Designing a minibinder against a tick dynein assembly factor

The target is the dynein axonemal assembly factor 1 homolog from hard ticks (Ixodidae).

Target sequence: MPITLQSNRIVKLEGLEKNRELCHLYISHNGIEQIENLENNIKLETLDLAANRIKHLKNIDHLVNIEEFWFNDNQIESFEEIEVLKHFPKLATVYLANNPIEKNPMYRRKIMMVSPTVTQIDATMCRK

Starting minibinder, 71 residues: MEEEEEDESERERRRALIKLISRLDRLLDAIGDGDYYENEYVIFINSNPEEVVRDIIERIEEILEDMKEEE

A model of the two together, with the target as the first chain:
């Protein structure tokens, strides 16, 4: 293999300022620690930052068109972080498995309370 | 198309599987042999495309296992 693996791990989310029409962003399996620089990407429907190093779900409350929220395998611990999901009226799919927050027995219930539109949490459909 | 004989929970799981499979198809087509793809509506940046594919397959397998538990 060439040295591609050494040169291509991203640790900073940037460079998307002109991508105003972007609907689907897939940046999983990188080393991103902070969600930032998405101010102009208001048409995002899919945000996939799974398998990064994110602890805080900041700077995304303006992304009101999100339908798929893929943040599994990060470092999110607190229910305070998932309050951001209340800003996504179209939210249908949430993946937050393999974060510390998943160990809390209220994990699924809290997500469903914050987002009444969600129909799938991880691999399991939501029941009424 | 939908089968009216399936219960609602099974229909939701089937739709979730179809979405994941369609997403896998689009990601595989988009990334080809590289770890970067961009057009006006989609950006894909991944340091290990095999891990992304494996993650999606795992999610499909988990949904299938969840369906067996409800039979």
């Amino acid at each position: 293999m060439p040295i591609t693996l050494q040169s291509n791990r991203i640790v900073k989310l940037e460079g998307l300022e002109k991508n105003r029409e972007l609907c689907h962003l897939y940046i999983s399996h990188n080393g991103i620690e902070q969600i930032e620089n998405l101010e102009n990407n208001i048409k995002l429907e899919t945000l996939d930052l799974a398998a990064n190093r994110i602890k805080h779900l900041k700077n995304i409350d303006h992304l009101v068109n999100i339908e798929e929220f893929w943040f599994n395998d990060n470092q999110i611990e607190s229910f305070e972080e998932i309050e951001v999901l209340k800003h996504f009226p179209k939210l249908a799919t949430v993946y937050l498995a393999n974060n510390p927050i998943e160990k809390n027995p209220m994990y699924r219930r809290k997500i469903m309370m914050v987002s009444p539109t969600v129909t799938q949490i991880d691999a399991t459909m939501c029941r009424k | 198309m939908e089968e009216e004989e399936e219960d609602e929970s099974e229909r939701e799981r089937r739709r979730a599987l179809i979405k994941l499979i369609s997403r896998l198809d689009r990601l595989l087509d988009a990334i080809g042999d590289g770890d970067y793809y961009e057009n006006e509506y989609v950006i894909f940046i991944n340091s290990n495309p095999e891990e992304v594919v494996r993650d999606i397959i795992e999610r499909i397998e988990e949904i299938l296992e969840d369906m067996k538990e409800e039979e």

The site spans several target strands, carrying His24, Tyr26, Asp48, Glu68, Trp70 and Tyr95, and loops that include His29 and Met125. The binder's second strand pairs with the target backbone at His24 and Tyr26, while its two helices meet the surrounding side chains. All structures and binding effects here come from computational prediction, not laboratory measurement. Each mutant is built on and compared with the current lead, the best design up to that point.

1. If D66S is engineered into this binder, the target is predicted to find it an essentially unchanged partner. Binder Asp66, on the second helix, only grazes target Ala123 and Thr124, so its charge probably contributes little there. The serine cannot be placed reliably, and the starting design remains the current lead.

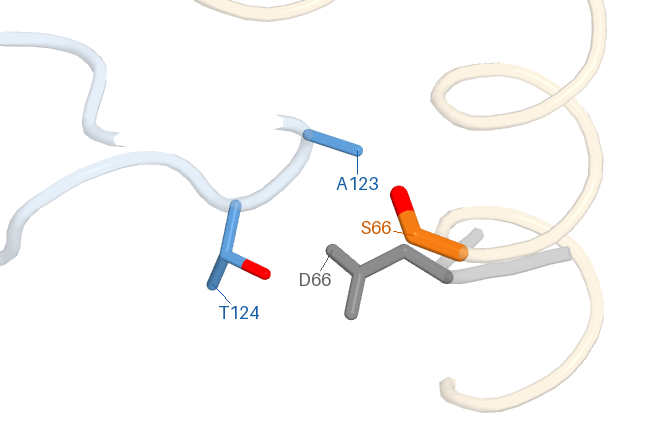
D66S beside target Ala123 and Thr124, with the old side chain gray, the new one orange and target residues blue. Only one of the repeated predictions is pictured each time, with dashes for its possible hydrogen bonds; some don't hold up in repeat predictions, and the text doesn't count them.

2. Incorporating I43L+I63E is expected to reduce affinity. Binder Ile43 pairs its backbone with target His24 and Tyr26 and rests its side chain against Asn19, Leu22 and Leu25. Binder Ile63, on the second helix, lightly brushes target Tyr95, Gln120 and Ala123. Leucine may suit the strand less than β-branched isoleucine does, or glutamate may be costly to shield from water, but the mutant's structure is uncertain. Neither replacement is kept.

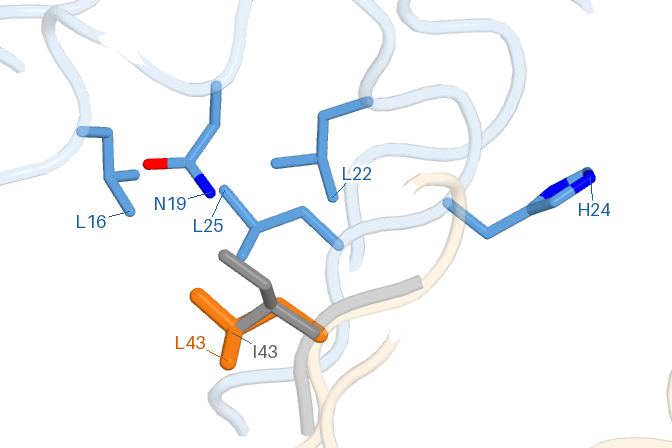
I43L among target Leu16, Asn19, Leu22, His24 and Leu25.

3. If the binder undergoes A16I+I43R, its complex with the target is predicted to form less readily. Binder Ala16, on the first helix, just reaches target Gln120 and Met125, and isoleucine could crowd that space. Arginine at binder position 43 would bring a charge toward target Leu22 and Leu25, plausibly a poor match. No dependable structure settles the matter, and both are dropped.

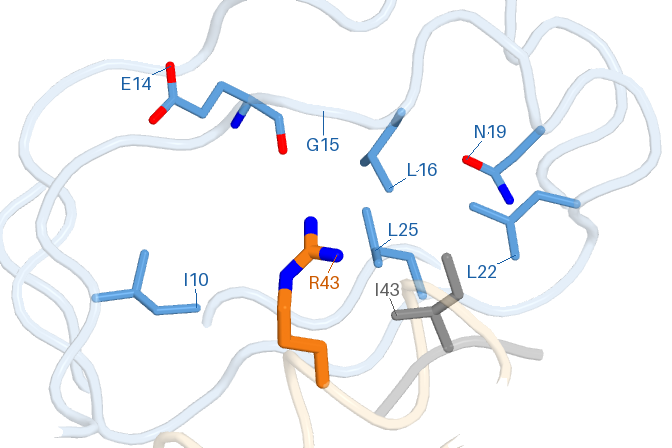
I43R overlaid on the earlier pose, near target Ile10, Leu16, Asn19, Leu22 and Leu25.

4. If N46Q+S47Q+D55N is tested, the prediction is that it comes out behind the current lead. Binder Asn46, in the second strand, hydrogen-bonds to target Ser28. Binder Ser47, in the following loop, lies against target Arg9 and bonds to the backbone of His29, a residue that binder Asp55 also engages from the second helix. The new arrangement is uncertain, but longer glutamines may overshoot these partners and asparagine may bond differently from aspartate. The original residues stay.

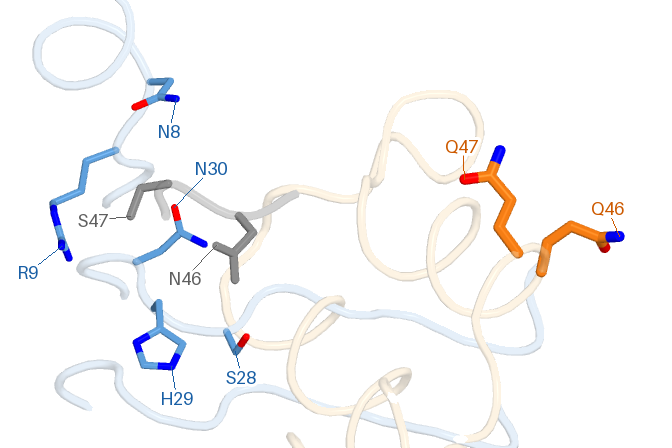
N46Q+S47Q overlaid on the earlier pose, near target Arg9, Ser28, His29 and Asn30.

5. What happens to predicted binding with E38Y+E40R is that it goes down. Binder Glu38, in the first strand, hydrogen-bonds to target Asn19, while the binder's loop residue Glu40 sits near the similarly charged target Glu21. Reversing that charge looks attractive on paper, yet any benefit may be outweighed by replacing Glu38. Neither new side chain is placed with confidence, and the pair is discarded.

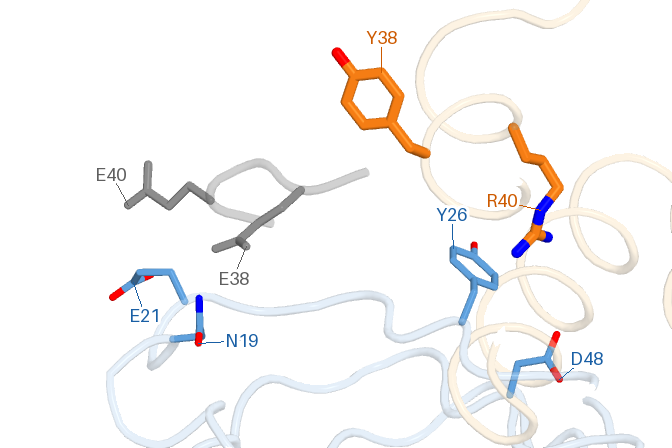
E38Y+E40R overlaid on the earlier pose, with target Asn19, Glu21, Tyr26 and Asp48.

6. With Y41N+I63V, the binder's modelled hold on the target is neither tighter nor looser. At binder loop position 41, asparagine preserves the backbone bonds to target Cys23 and His24. It trades tyrosine's packing against target Glu21 for a hydrogen bond to that residue's backbone and contact with Cys23. Binder Val63 settles against target Ala123. These exchanges seem roughly to balance, and the current lead stands.

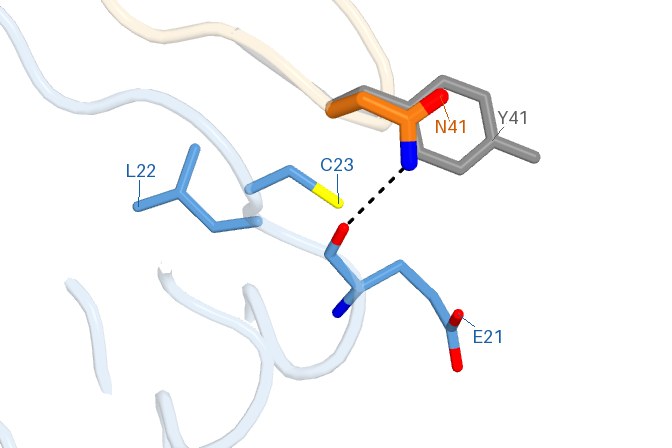
Y41N beside target Glu21, Leu22 and Cys23.

7. If R13Y+F44L is engineered into this binder, the target is expected to find it a tighter partner. On the first helix, binder Tyr13 lies against target Met125 as arginine did, and an aromatic ring is generally a good neighbor for methionine. In the second strand, binder Leu44 takes over phenylalanine's contact with target Tyr26. Binder Ser47 gains a hydrogen bond to target Asn30 and binder Val52 meets target His29, while binder Ile45 and Asn46 lose their bonds to target Asn30 and Ser28, respectively. The credit cannot be divided, and both replacements enter the current lead.

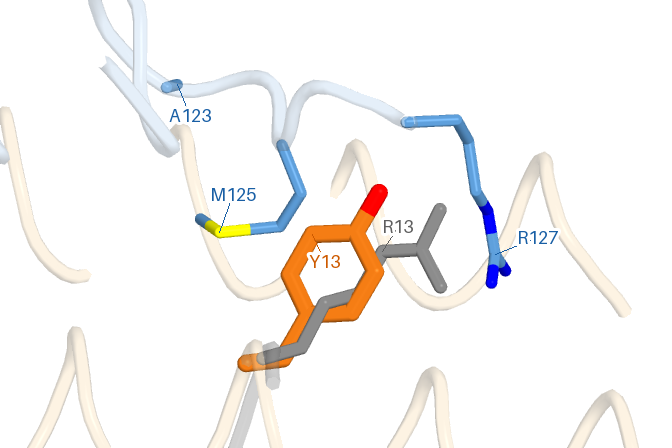
R13Y beside target Ala123, Met125 and Arg127.

8. Incorporating R26T+V52A is predicted to reduce affinity sharply. Binder Arg26 reaches from the first helix to lie against target His24 and hydrogen-bond to target Tyr26, and binder Val52, on the second helix, touches target His29. Shorter side chains may fail to span these gaps, although no trustworthy structure confirms it. The mutant is set aside.

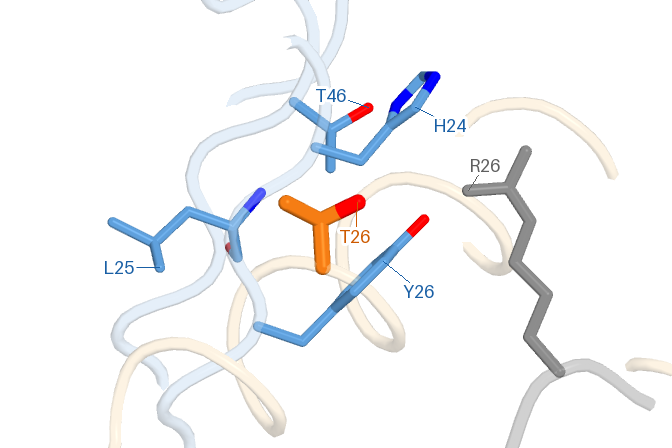
R26T overlaid on the earlier pose, near target His24, Leu25, Tyr26 and Thr46.

9. If the binder undergoes Y13L, its complex is expected to form less readily. Binder Tyr13 rests on target Met125, and where leucine would sit is unclear. This single replacement suggests that being hydrophobic is not enough here, perhaps because a broad ring covers methionine better. Tyrosine stays.

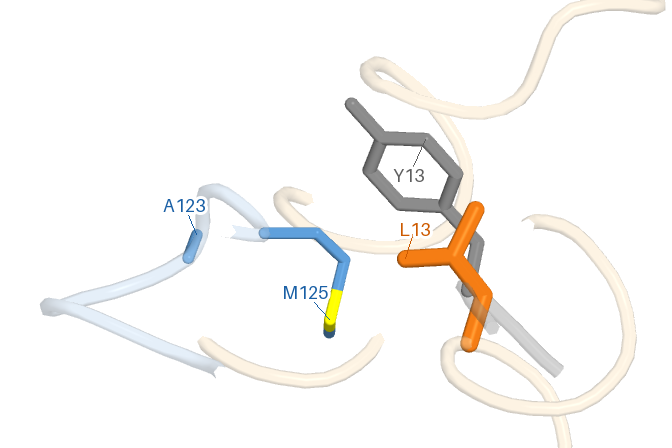
Y13L beside target Ala123 and Met125.

10. If K19R+E38T+L44D+I45L is tested, it is predicted to come out far behind the current lead. Binder Lys19, on the first helix, forms a salt bridge with target Glu68, while binder Glu38 now only skims target Pro2 and Asn19. In the paired strand, binder Leu44 covers target Tyr26, and binder Ile45 nestles among target Ile3, Ile10 and Ile27. Putting aspartate against an aromatic ring is a plausible culprit, but four replacements and an uncertain structure prevent a firm assignment. None is kept.

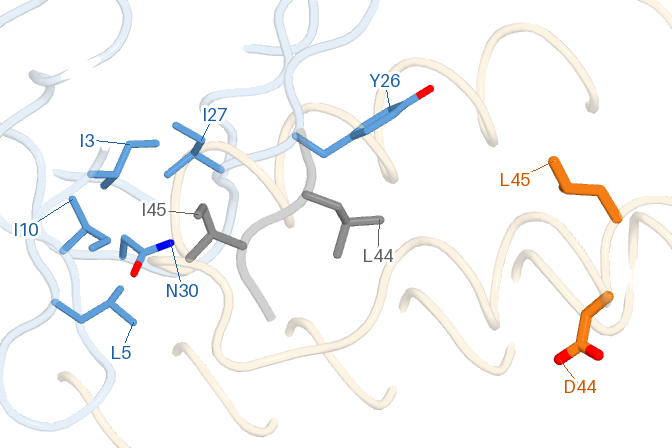
L44D+I45L overlaid on the earlier pose, near target Ile3, Ile10, Tyr26 and Ile27.

11. With Y13F+E38R, computed binding goes down. Phenylalanine retains the ring that meets target Met125 but lacks the hydroxyl, and arginine reverses a binder charge near target Pro2 and Asn19. Either could matter: the old contacts do not explain the loss, and the new ones are unresolved. The current lead is unchanged.

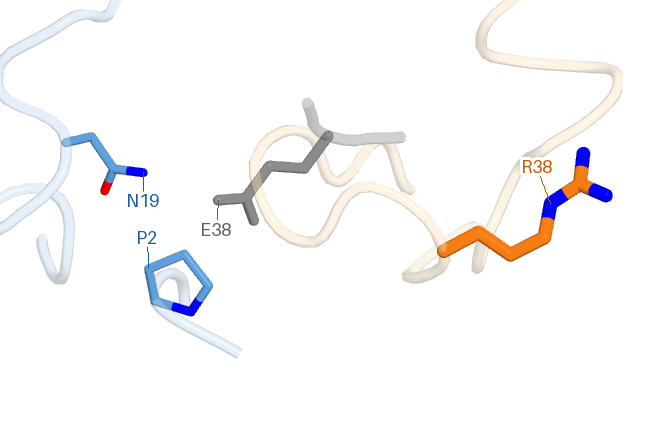
E38R overlaid on the earlier pose, near target Pro2 and Asn19.

12. The change K19A+R23Q+V52A makes the binder's predicted hold much looser. On the first helix, binder Lys19 and Arg23 form salt bridges with target Glu68 and Asp48, respectively, and the arginine also leans on target Tyr26. Removing both positive charges may leave this acidic patch poorly matched, while alanine at binder position 52 offers target His29 less surface. The mutant cannot be positioned reliably and is not carried forward.

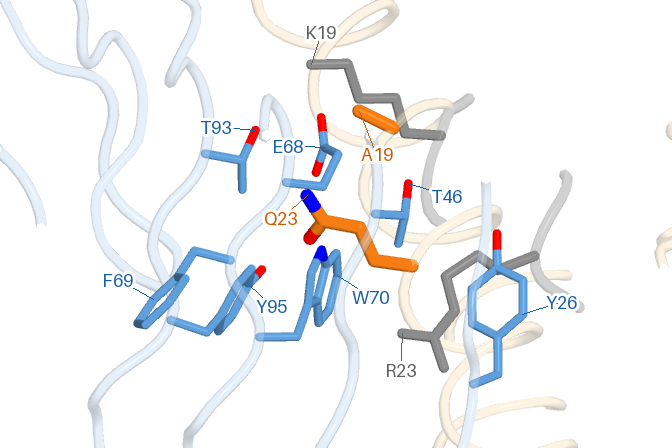
K19A+R23Q overlaid on the earlier pose, near target Tyr26, Glu68, Trp70 and Tyr95.

13. If D33N is engineered into this binder, the target is predicted to find it much the same partner. Neither aspartate nor asparagine at this binder loop position makes a lasting contact with the target, which fits the lack of effect. Asp33 is retained.

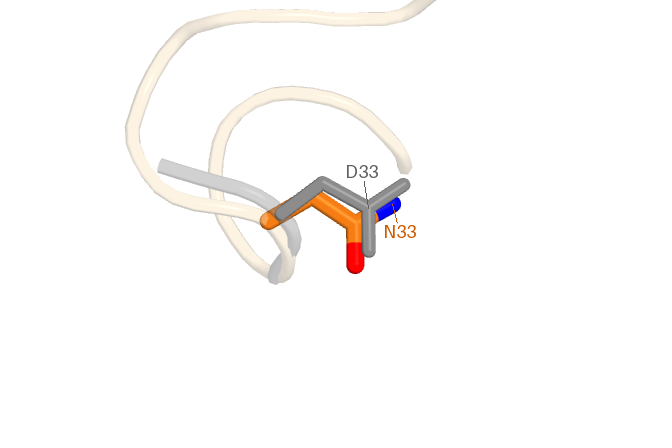
D33N, with no target residue close enough to be drawn.

14. Incorporating R59M is expected to boost affinity. Binder Arg59, on the second helix, lies against target Trp70 and Tyr95 and hydrogen-bonds to Asn72. Methionine gives up that bond but keeps both aromatic contacts. A flexible, uncharged chain probably fits between these rings without the cost of pulling water away from a charge. Met59 joins the current lead.

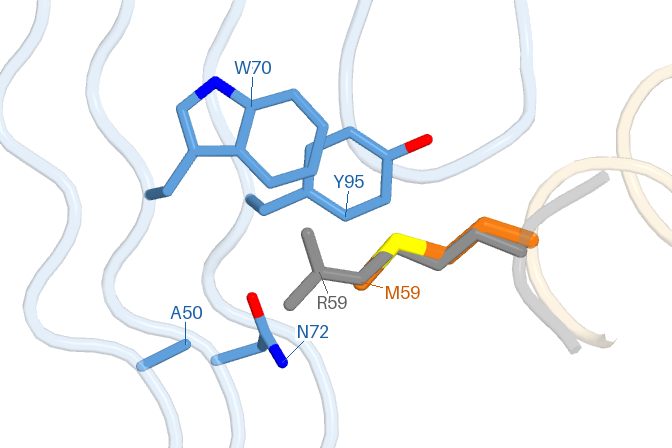
R59M among target Ala50, Trp70, Asn72 and Tyr95.

15. If the binder undergoes Y41L+V42S+N48Y+M59L, its complex is predicted to form far less readily. Binder Tyr41 and Val42 lead into the paired strand, with the valine against target His24 and Tyr26. The binder's loop residue Asn48 bonds to the backbone of target His29, and binder Met59 meets target Trp70 and Tyr95. Serine could weaken both the packing and the strand itself, but the structure is unresolved and any of the four may contribute. All are dropped.

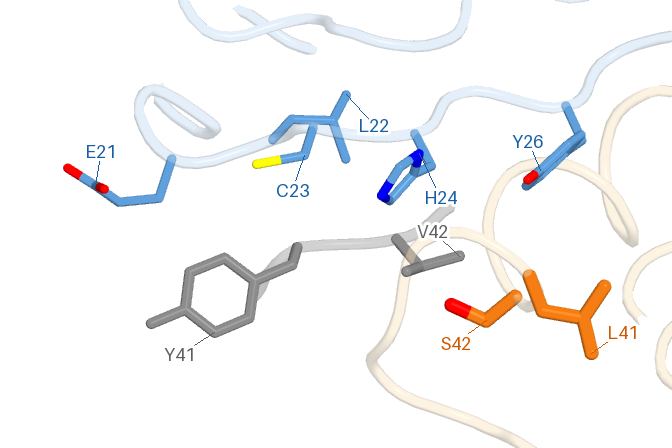
Y41L+V42S overlaid on the earlier pose, near target Glu21, Cys23, His24 and Tyr26.

16. If E12L+Y41N+N46T+V52A is tested, it is expected to come out ahead of the current lead. On the first helix, binder Leu12 keeps glutamate's contact with target Met125 and adds Thr119. Binder Asn41 again bonds to the backbone of target Glu21 and touches Cys23. Binder Thr46 brushes target Ser28, His29 and Asn30, where asparagine had no stable contact, and binder Ala52 eases away from target His29. Binder Arg23, Ile45 and Ser47 lose contacts with target Ser28, Ile27 and Asn30, respectively. Extra nonpolar packing by leucine may explain the gain, though it is not isolated. All four are adopted, so V52A, previously part of two large losses, is tolerable in this company.

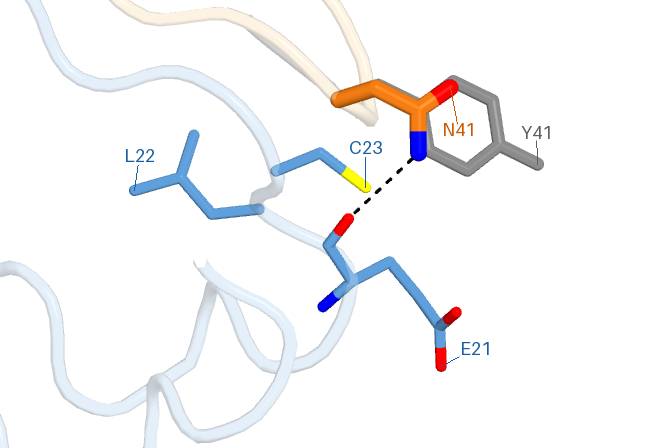
Y41N with target Glu21, Leu22 and Cys23.

17. What happens to modelled binding with R23N+R26Y+I31K is that it goes up greatly. Binder Asn23 still touches target Tyr26 and Trp70, and exchanges the salt bridge to target Asp48 for a hydrogen bond. The binder's new Tyr26 packs against the target's Tyr26 without arginine's hydrogen bond, while binder loop position 31 has no persistent contact before or after. Binder Arg15 takes over the salt bridge to target Glu68 from binder Lys19 and bonds to target Thr93. Binder Ser47 gains a backbone hydrogen bond to target Asn30, and binder Met59 leaves target Trp70. Having fewer charges over the aromatic patch may let the helix seat better, but the gain belongs to the trio, which is carried forward.

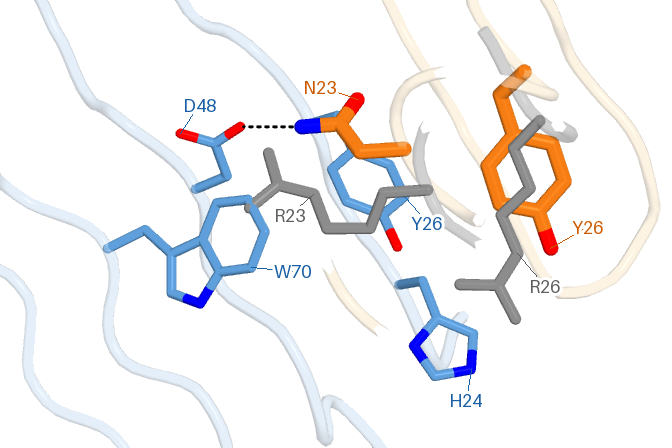
R23N+R26Y beside target His24, Tyr26, Asp48 and Trp70.

18. With N48D, the binder's computed hold is neither tighter nor looser. Both residues at this binder loop position only graze target His29. The hydrogen bond from binder Asn23 to target Asp48 disappears, hinting that it is not decisive by itself. The replacement is not kept.

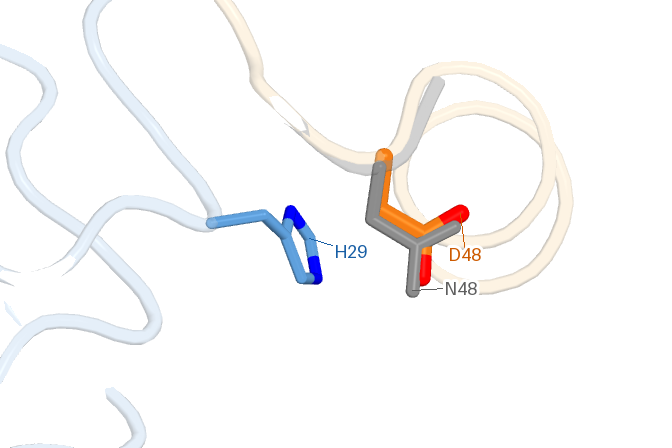
N48D beside target His29.

The best design overall is mutant 17, predicted to bind far better than the start. It carries E12L+R13Y+R23N+R26Y+I31K+Y41N+F44L+N46T+V52A+R59M.

Final sequence: MEEEEEDESERLYRRALIKLISNLDYLLDAKGDGDYYENENVILITSNPEEAVRDIIEMIEEILEDMKEEE

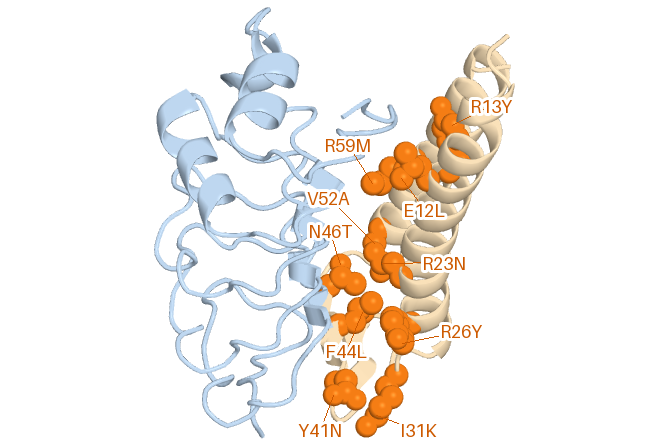
The final complex, with the target pale blue, the binder pale orange and side chains that differ from the start as orange spheres.

The predictions favor a binder whose residues 41 to 45 pair with the target backbone at Cys23, His24 and Tyr26. Binder Val42, Ile43, Leu44 and Ile45 supply nonpolar packing, while position 41 accepts asparagine or tyrosine. Nearby, short polar side chains at binder positions 46, 47 and 55 suit the hydrogen-bonding groups around target His29.

On the helices, the predictions favor binder Leu12 and Tyr13 at target Met125, binder Met59 at target Tyr95, and neutral binder Asn23 and Tyr26 over target Tyr26. Positive charge appears better placed beside target Glu67 and Glu68, where binder Arg15 provides it. Of these preferences, only tyrosine over leucine at position 13 and methionine over arginine at 59 rest on single replacements.

The combined mutants suggest avoiding charged or small polar residues at binder positions 42 to 44, longer side chains at 46 and 47, and removal of both salt bridges to target Asp48 and Glu68 without a substitute. The replacements tried at binder positions 33 and 66, like N48D, make little predicted difference.